Researcher: A proline sits just past the end of a strand in our target, a PadR family transcriptional regulator from Actinophytocola sp. The site runs along that strand and into the following loop, and the binder is a 65-residue minibinder with three helices.

Target: METSQLLKGVLDLAVLAVLRDEDGYGYDVLRRLRQAGLEEVGDASVYGTLRRLFNAGALTSYVVPSEEGPHRKYYGLNDTGRQRLAESGKTWRAFADTMDSLLGAAA

Starting binder: GLTPSEKRRIVYESKKLSREAMEKGVSESEMYKLYRKVYKENKGKFTEETADKYFEAVRKLIERR

The predicted pose of the binder on its target:
Amino acid sequence: METSQLLKGVLDLAVLAVLRDEDGYGYDVLRRLRQAGLEEVGDASVYGTLRRLFNAGALTSYVVPSEEGPHRKYYGLNDTGRQRLAESGKTWRAFADTMDSLLGAAA
Amino acid sequence: GLTPSEKRRIVYESKKLSREAMEKGVSESEMYKLYRKVYKENKGKFTEETADKYFEAVRKLIERR
Repeated sequence: METSQLLKGVLDLAVLAVLRDEDGYGYDVLRRLRQAGLEEVGDASVYGTLRRLFNAGALTSYVVPSEEGPHRKYYGLNDTGRQRLAESGKTWRAFADTMDSLLGAAA
Repeated sequence: GLTPSEKRRIVYESKKLSREAMEKGVSESEMYKLYRKVYKENKGKFTEETADKYFEAVRKLIERR
């Protein structure tokens, strides 16, 4: 299984986790994901995920004037987004514990 | 260019005003159009003054809603 396939399953969760710490714009979110170790994540995937989460009602967005162009679009978690992060985080923890158990049994 | 403190203030004001605008039924599209107008009227130059002109315009839009 390629890392890109695995990442598709968890990218929403990773983006929510990044935004929990601080609001950010697309490049900022991408940078933070890569710094956390998700080096294979692409900009198109991050922008698509931000748009999907916003359309699902998990994010707020706002325009910020920028030195480098007309503006930047910042995203933050709203209450729905925080709840989704908590629920998805629990689901991930349970999945990861199951996988750790299965892989450890092969010793 | 802007200092880190000035940039932080601009982000804070942008978030605060965007929330207030949304509470008054101002769409994201309306906000983008307003910003583009102010930015173009200032010859496409970004300064703290340009950001403050945008913030003032948003406040007036909120008041009229």

Modeller: That proline is the target's P65, ringed by the binder's I10, Y35, F46, A51 and Y54. Every structure and binding effect here is computed, with none measured. Changes are always to the binder, and each round is compared with the current lead, initially the starting design.

Researcher: What does A51L do in helix 3?

Modeller: It is predicted to destabilize the complex. A51 rests against the target's P65, and the leucine variant has no reliable placement. The space beside the proline may be too tight for a larger side chain.

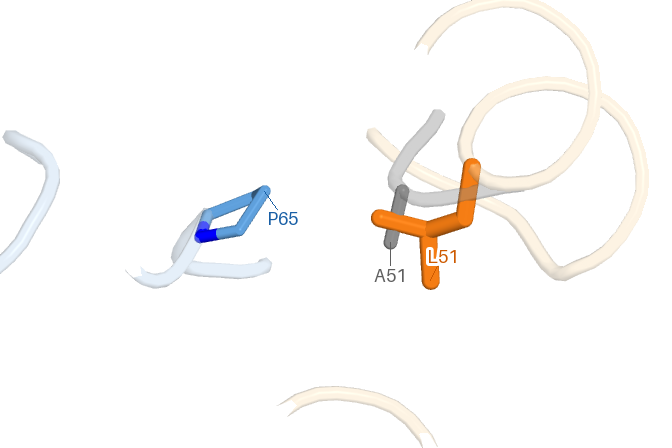
A51L beside P65, with the old side chain in gray, the new one in orange and target residues in blue. Throughout, dashed lines are the polar contacts of just the one model drawn; the text goes by what most predictions agree on, which may be fewer bonds.

Researcher: And S18D+Y32I, in helices 1 and 2?

Modeller: The pair is predicted to destabilize the complex. S18 touches the target's Y62 and Y32 touches its H71, but the variant's position is uncertain. Adding a charge or removing a ring could each be responsible.

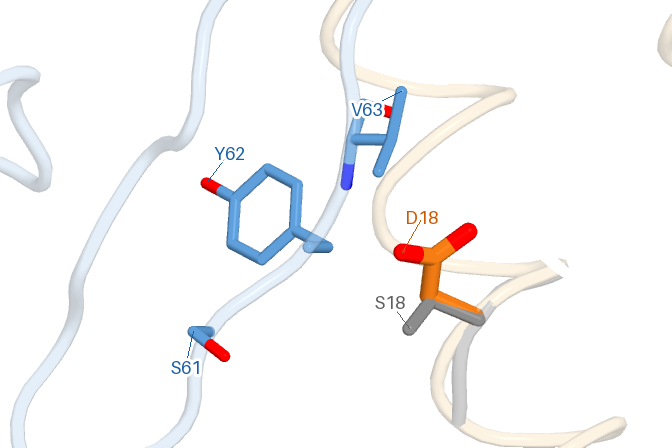
S18D laid onto the earlier design's pose, near S61, Y62 and V63.

Researcher: How about S14W+Y54I, in helices 1 and 3?

Modeller: A large destabilization is predicted. S14 lies against the target's V64 and Y54 against P65, and no dependable pose emerges once they change. Tryptophan may crowd the strand, or isoleucine may cover the proline poorly.

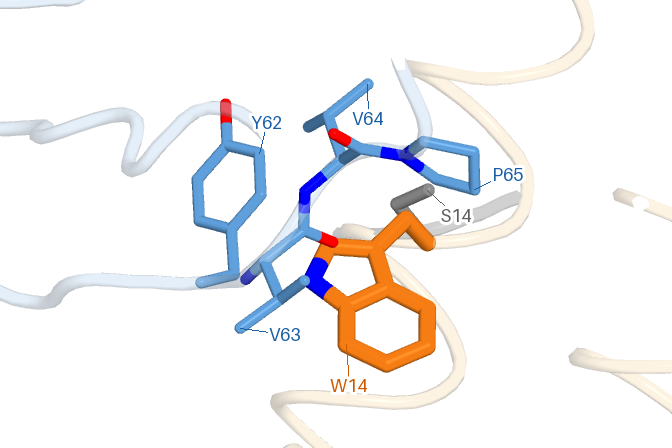
S14W laid onto the earlier design's pose, near Y62, V63, V64 and P65.

Researcher: What about V11I in helix 1?

Modeller: Predicted stability is essentially unchanged. Both valine and isoleucine meet the target's Y74, so the extra carbon seems tolerated without adding anything. The starting design stays the current lead.

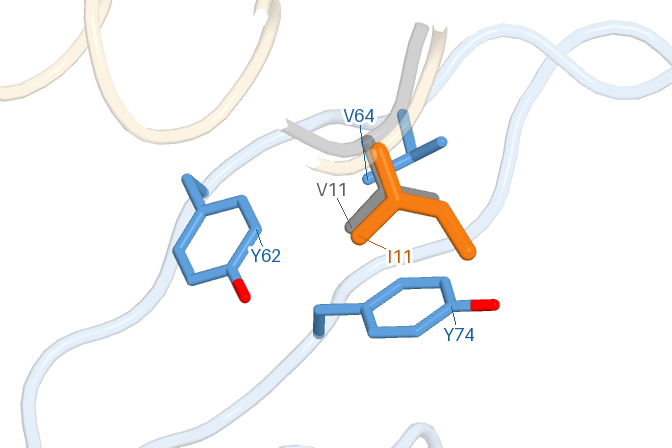
V11I with Y62, V64 and Y74.

Researcher: And S14V by itself?

Modeller: This change is predicted to destabilize the complex. Valine might seem a natural partner for the target's V64, yet the variant cannot be placed reliably. I infer that the helix passes close to the strand here and suits a small side chain.

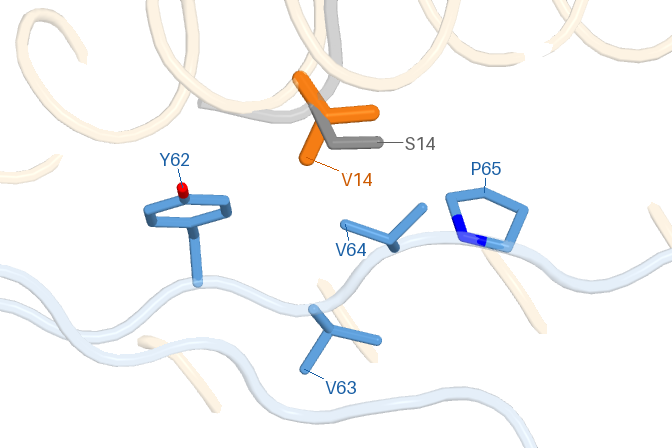
S14V with Y62, V63, V64 and P65.

Researcher: What happens with K15M, also in helix 1?

Modeller: The prediction is a less stable complex. K15 forms a salt bridge with the target's D23 and lies along Y62. The methionine variant has no clear pose, plausibly because it keeps a long chain but loses the charge.

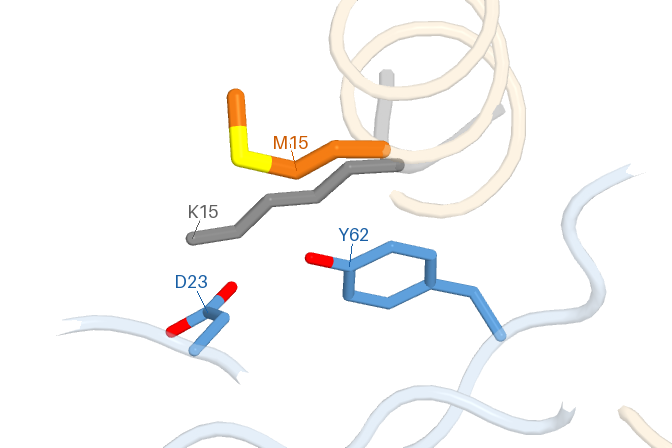
K15M with D23 and Y62.

Researcher: And F46L, in the loop before helix 3?

Modeller: F46L is predicted to stabilize the complex and is carried into the current lead. Leucine touches the same target residues as phenylalanine: P65, S66 and E67. Its compact, branched shape may fit this loop better, though the contacts alone don't explain the gain.

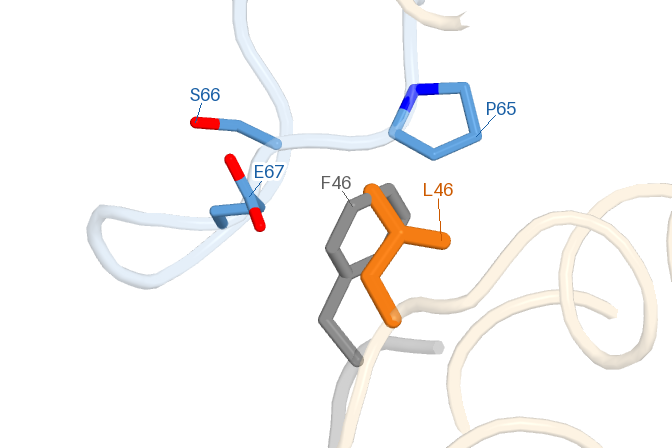
F46L with P65, S66 and E67.

Researcher: What does V11Y+S14F give?

Modeller: It is predicted to destabilize the complex greatly. The original side chains meet the target's Y74 and V64, while the version with two rings finds no convincing arrangement. Crowding beneath helix 1 is plausible, but neither change can be singled out.

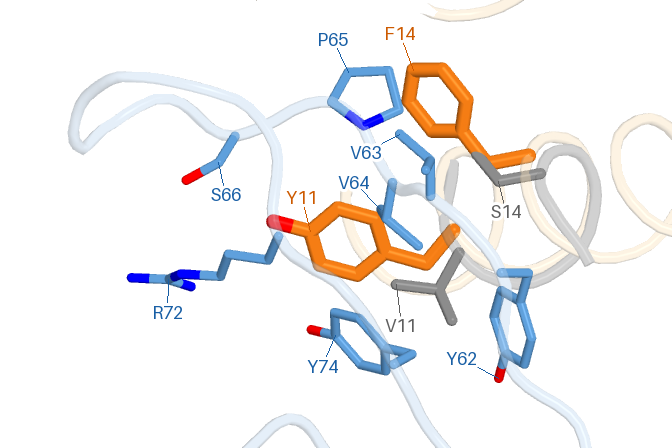
V11Y+S14F laid onto the earlier design's pose, near Y62, V64, P65 and Y74.

Researcher: How does K15Y fare?

Modeller: The complex is predicted to be much less stable. Tyrosine could in principle stack with the target's Y62, but no trustworthy pose supports that. Like methionine, it cannot form lysine's salt bridge with D23, and its rigid ring may be an added burden.

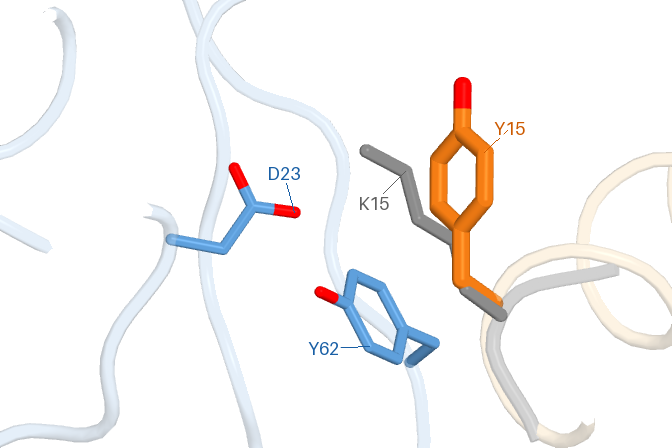
K15Y with D23 and Y62.

Researcher: And S18N?

Modeller: It is predicted to stabilize the complex greatly, and joins F46L in the current lead. Asparagine keeps serine's contact with the target's Y62 and adds a hydrogen bond to the V63 backbone. Its neutral amide probably has the reach to satisfy an exposed strand edge. Elsewhere, the binder's V11 gains contact with Y62 and its Y32 with V63, while its L2 and K7 let go of the target's E67.

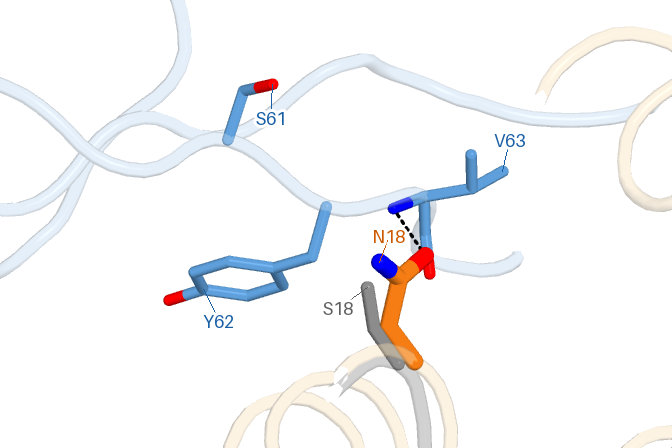
S18N with S61, Y62 and V63.

Researcher: What about K15R?

Modeller: A large loss of stability is predicted. Arginine preserves both the salt bridge with the target's D23 and the contact with Y62, so the local contacts don't explain it. The binder's L2 and K7 regain E67, but V11 leaves Y62, Y35 leaves V64 and R36 leaves P70. The binder may be settling differently on the site.

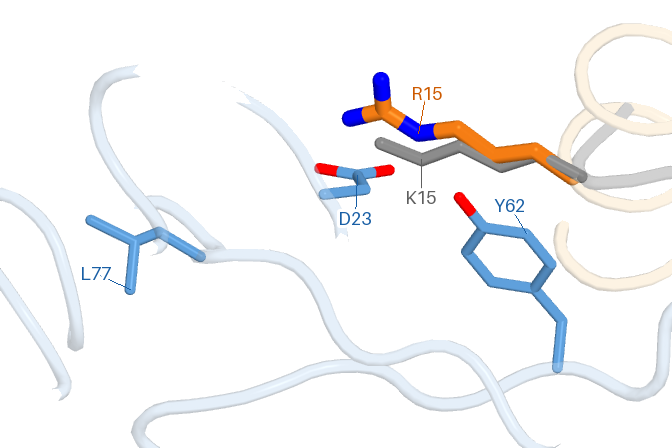
K15R with D23, Y62 and L77.

Researcher: And Y32F?

Modeller: Its predicted effect on stability is about neutral, so the current lead keeps tyrosine. Either ring lies against the target's V63 and H71, which suggests the hydroxyl contributes little.

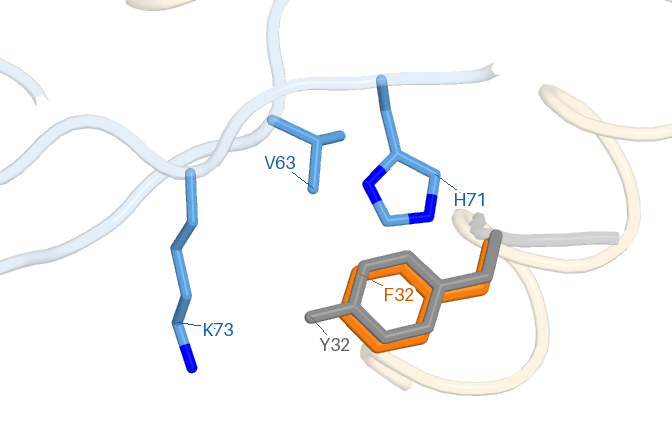
Y32F with V63, H71 and K73.

Researcher: What comes of S14T+R36A, in helices 1 and 2?

Modeller: Together they are predicted to destabilize the complex severely. Threonine still touches the target's V64, but alanine loses arginine's contact with P70. The binder's V11 also leaves Y62, and Y32 and Y35 leave V63, although the E67 contacts return. Threonine branches like valine and may be similarly awkward, but shortening R36 could matter as much.

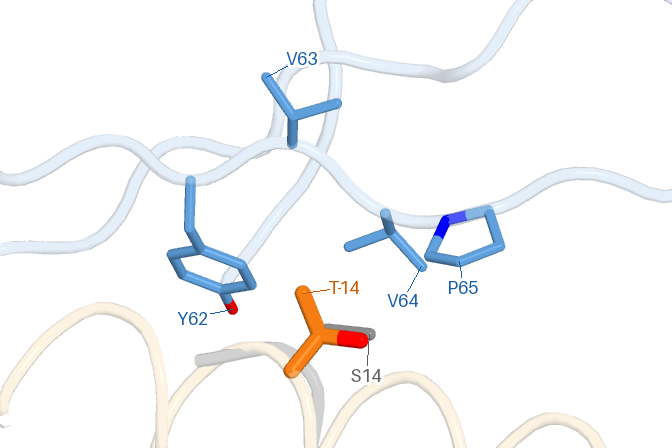
S14T with Y62, V63, V64 and P65.

Researcher: And N18L?

Modeller: It is predicted to destabilize the complex greatly, and the binder's placement becomes uncertain. Leucine is close to asparagine in size, but its side chain cannot hydrogen bond to the target's V63 backbone. That supports the idea that the amide matters more than the bulk.

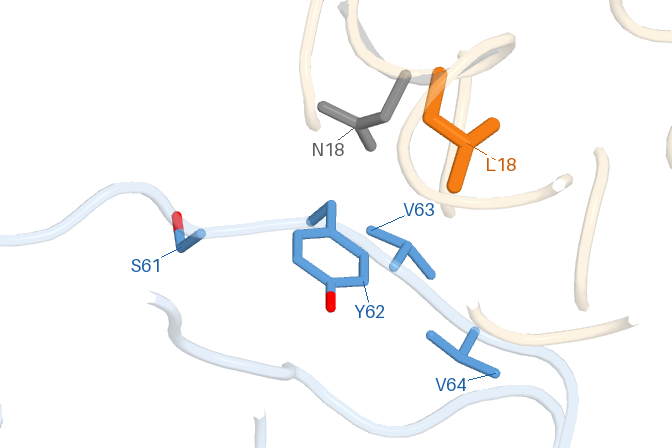
N18L laid onto the earlier design's pose, near S61, Y62, V63 and V64.

Researcher: How about I10L+E28Y, in helices 1 and 2?

Modeller: The predicted result is a far less stable complex. Y28 spreads over the target's S61, Y62, V63 and K73 and hydrogen bonds to H71, but gives up glutamate's salt bridge with K73. L10 only grazes V64 and P65, whereas isoleucine sits against the proline. The binder regains E67, while its V11, Y32 and Y35 each lose some hold on the strand. The new contacts evidently don't offset the losses, though either change could be the cause.

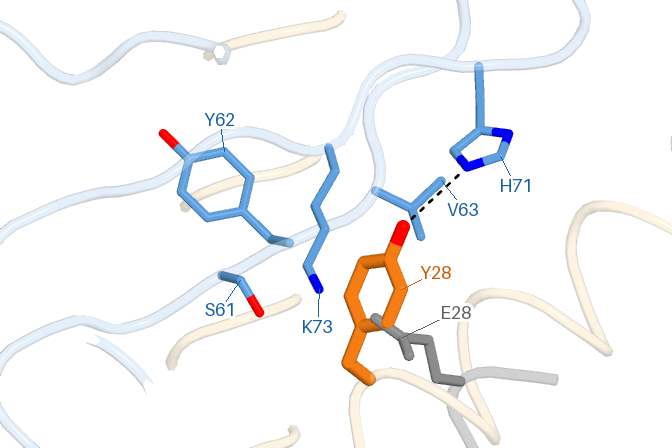
E28Y with S61, Y62, V63, H71 and K73.

Researcher: And K15R+A21I, both in helix 1?

Modeller: This pair is predicted to stabilize the complex, and both changes enter the current lead. R15 keeps the target's D23 and Y62 and adds a hydrogen bond to the L77 backbone, despite coming near the positive R82. The binder's S14 gains Y62, and L2 regains E67. Position 21 has no lasting target contact as either alanine or isoleucine. Since K15R alone fares much worse on the same background, I21 makes the difference here, perhaps by adjusting the binder's own helices. A21I is not tested without R15.

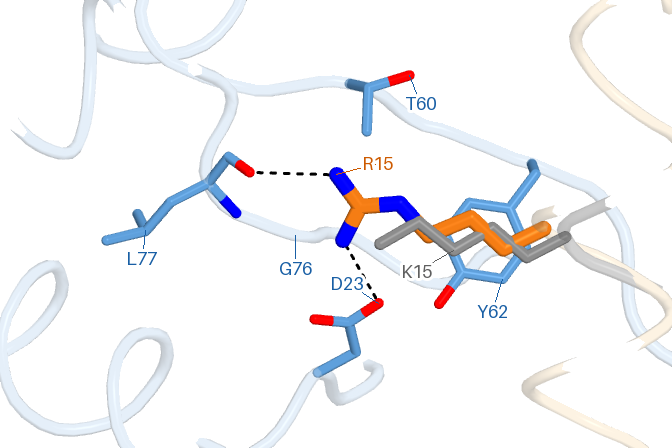
K15R with D23, T60, Y62, G76 and L77.

Researcher: What does L46M do?

Modeller: It is predicted to destabilize the complex by a wide margin. Methionine still meets the target's P65, S66 and E67. However, the binder's Y35 trades its contacts with V63 and V64 for hydrogen bonds to the S66 and G69 backbones, and Y32 leaves V63. The longer, flexible side chain may shift helix 2 away from the strand.

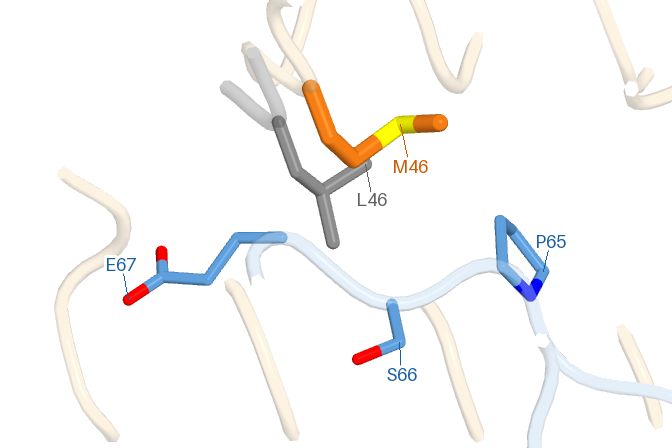
L46M with P65, S66 and E67.

Researcher: And L2N+Y35D, in the opening loop and helix 2?

Modeller: A large destabilization is predicted, with no reliable pose. L2 touches the target's E67 and bonds to it through the backbone, while Y35 covers V63, V64, P65 and H71. Putting a short, charged side chain on that largely nonpolar patch seems the likelier problem, but the two changes aren't separated.

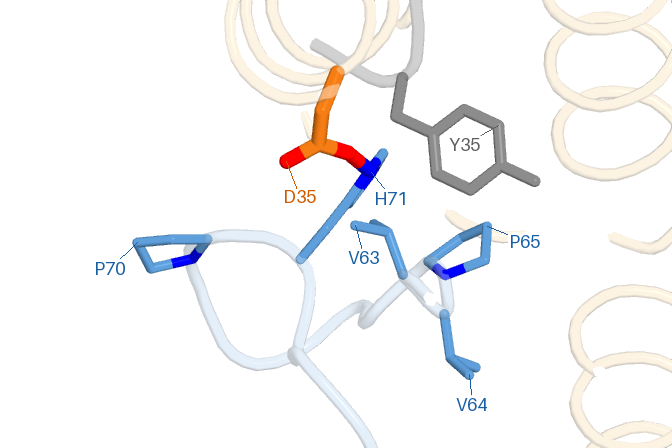
Y35D laid out with V63, V64, P65, P70 and H71.

Researcher: Which design comes out best overall?

Modeller: The one carrying K15R+S18N+A21I+F46L. It is predicted to form a far more stable complex than the starting design, and its modelled interface is confident.

Final binder: GLTPSEKRRIVYESRKLNREIMEKGVSESEMYKLYRKVYKENKGKLTEETADKYFEAVRKLIERR

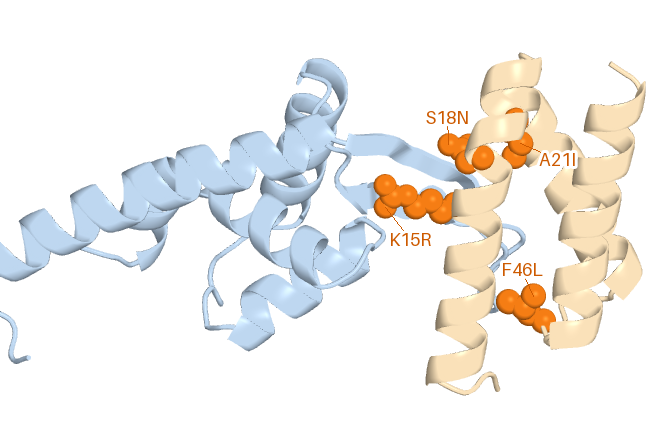
The whole final complex, with the target in pale blue, the binder in pale orange and side chains that differ from the start as orange spheres.

Researcher: So what does this target want from a binder?

Modeller: The predictions favor close nonpolar cover of the target's Y62 to P65, with a few well-placed polar groups. In the final design, the binder's I10, Y35, L46, Y54 and F55 surround P65, and Y39 and R36 meet P70. Leucine is preferred at binder position 46 over phenylalanine or methionine, and alanine at 51 over leucine. Either tyrosine or phenylalanine serves at 32, and either valine or isoleucine at 11.

Along helix 1, they favor a small serine at 14 and asparagine at 18, whose backbone partner on the target is V63 at first and S61 in the final model. Position 15 suits a positive charge facing the target's D23, with arginine favored only alongside I21. The binder's E28 supplies a second charge pair, with the target's K73.

They argue against extra bulk at 14 or 51, uncharged replacements at 15 and leucine at 18. Contacts with the target's E67 appear in both better and worse designs, so they are a poor guide. Above all, avoid changes that loosen the binder's hold on the target's Y62, V63 and V64, even when they add hydrogen bonds elsewhere.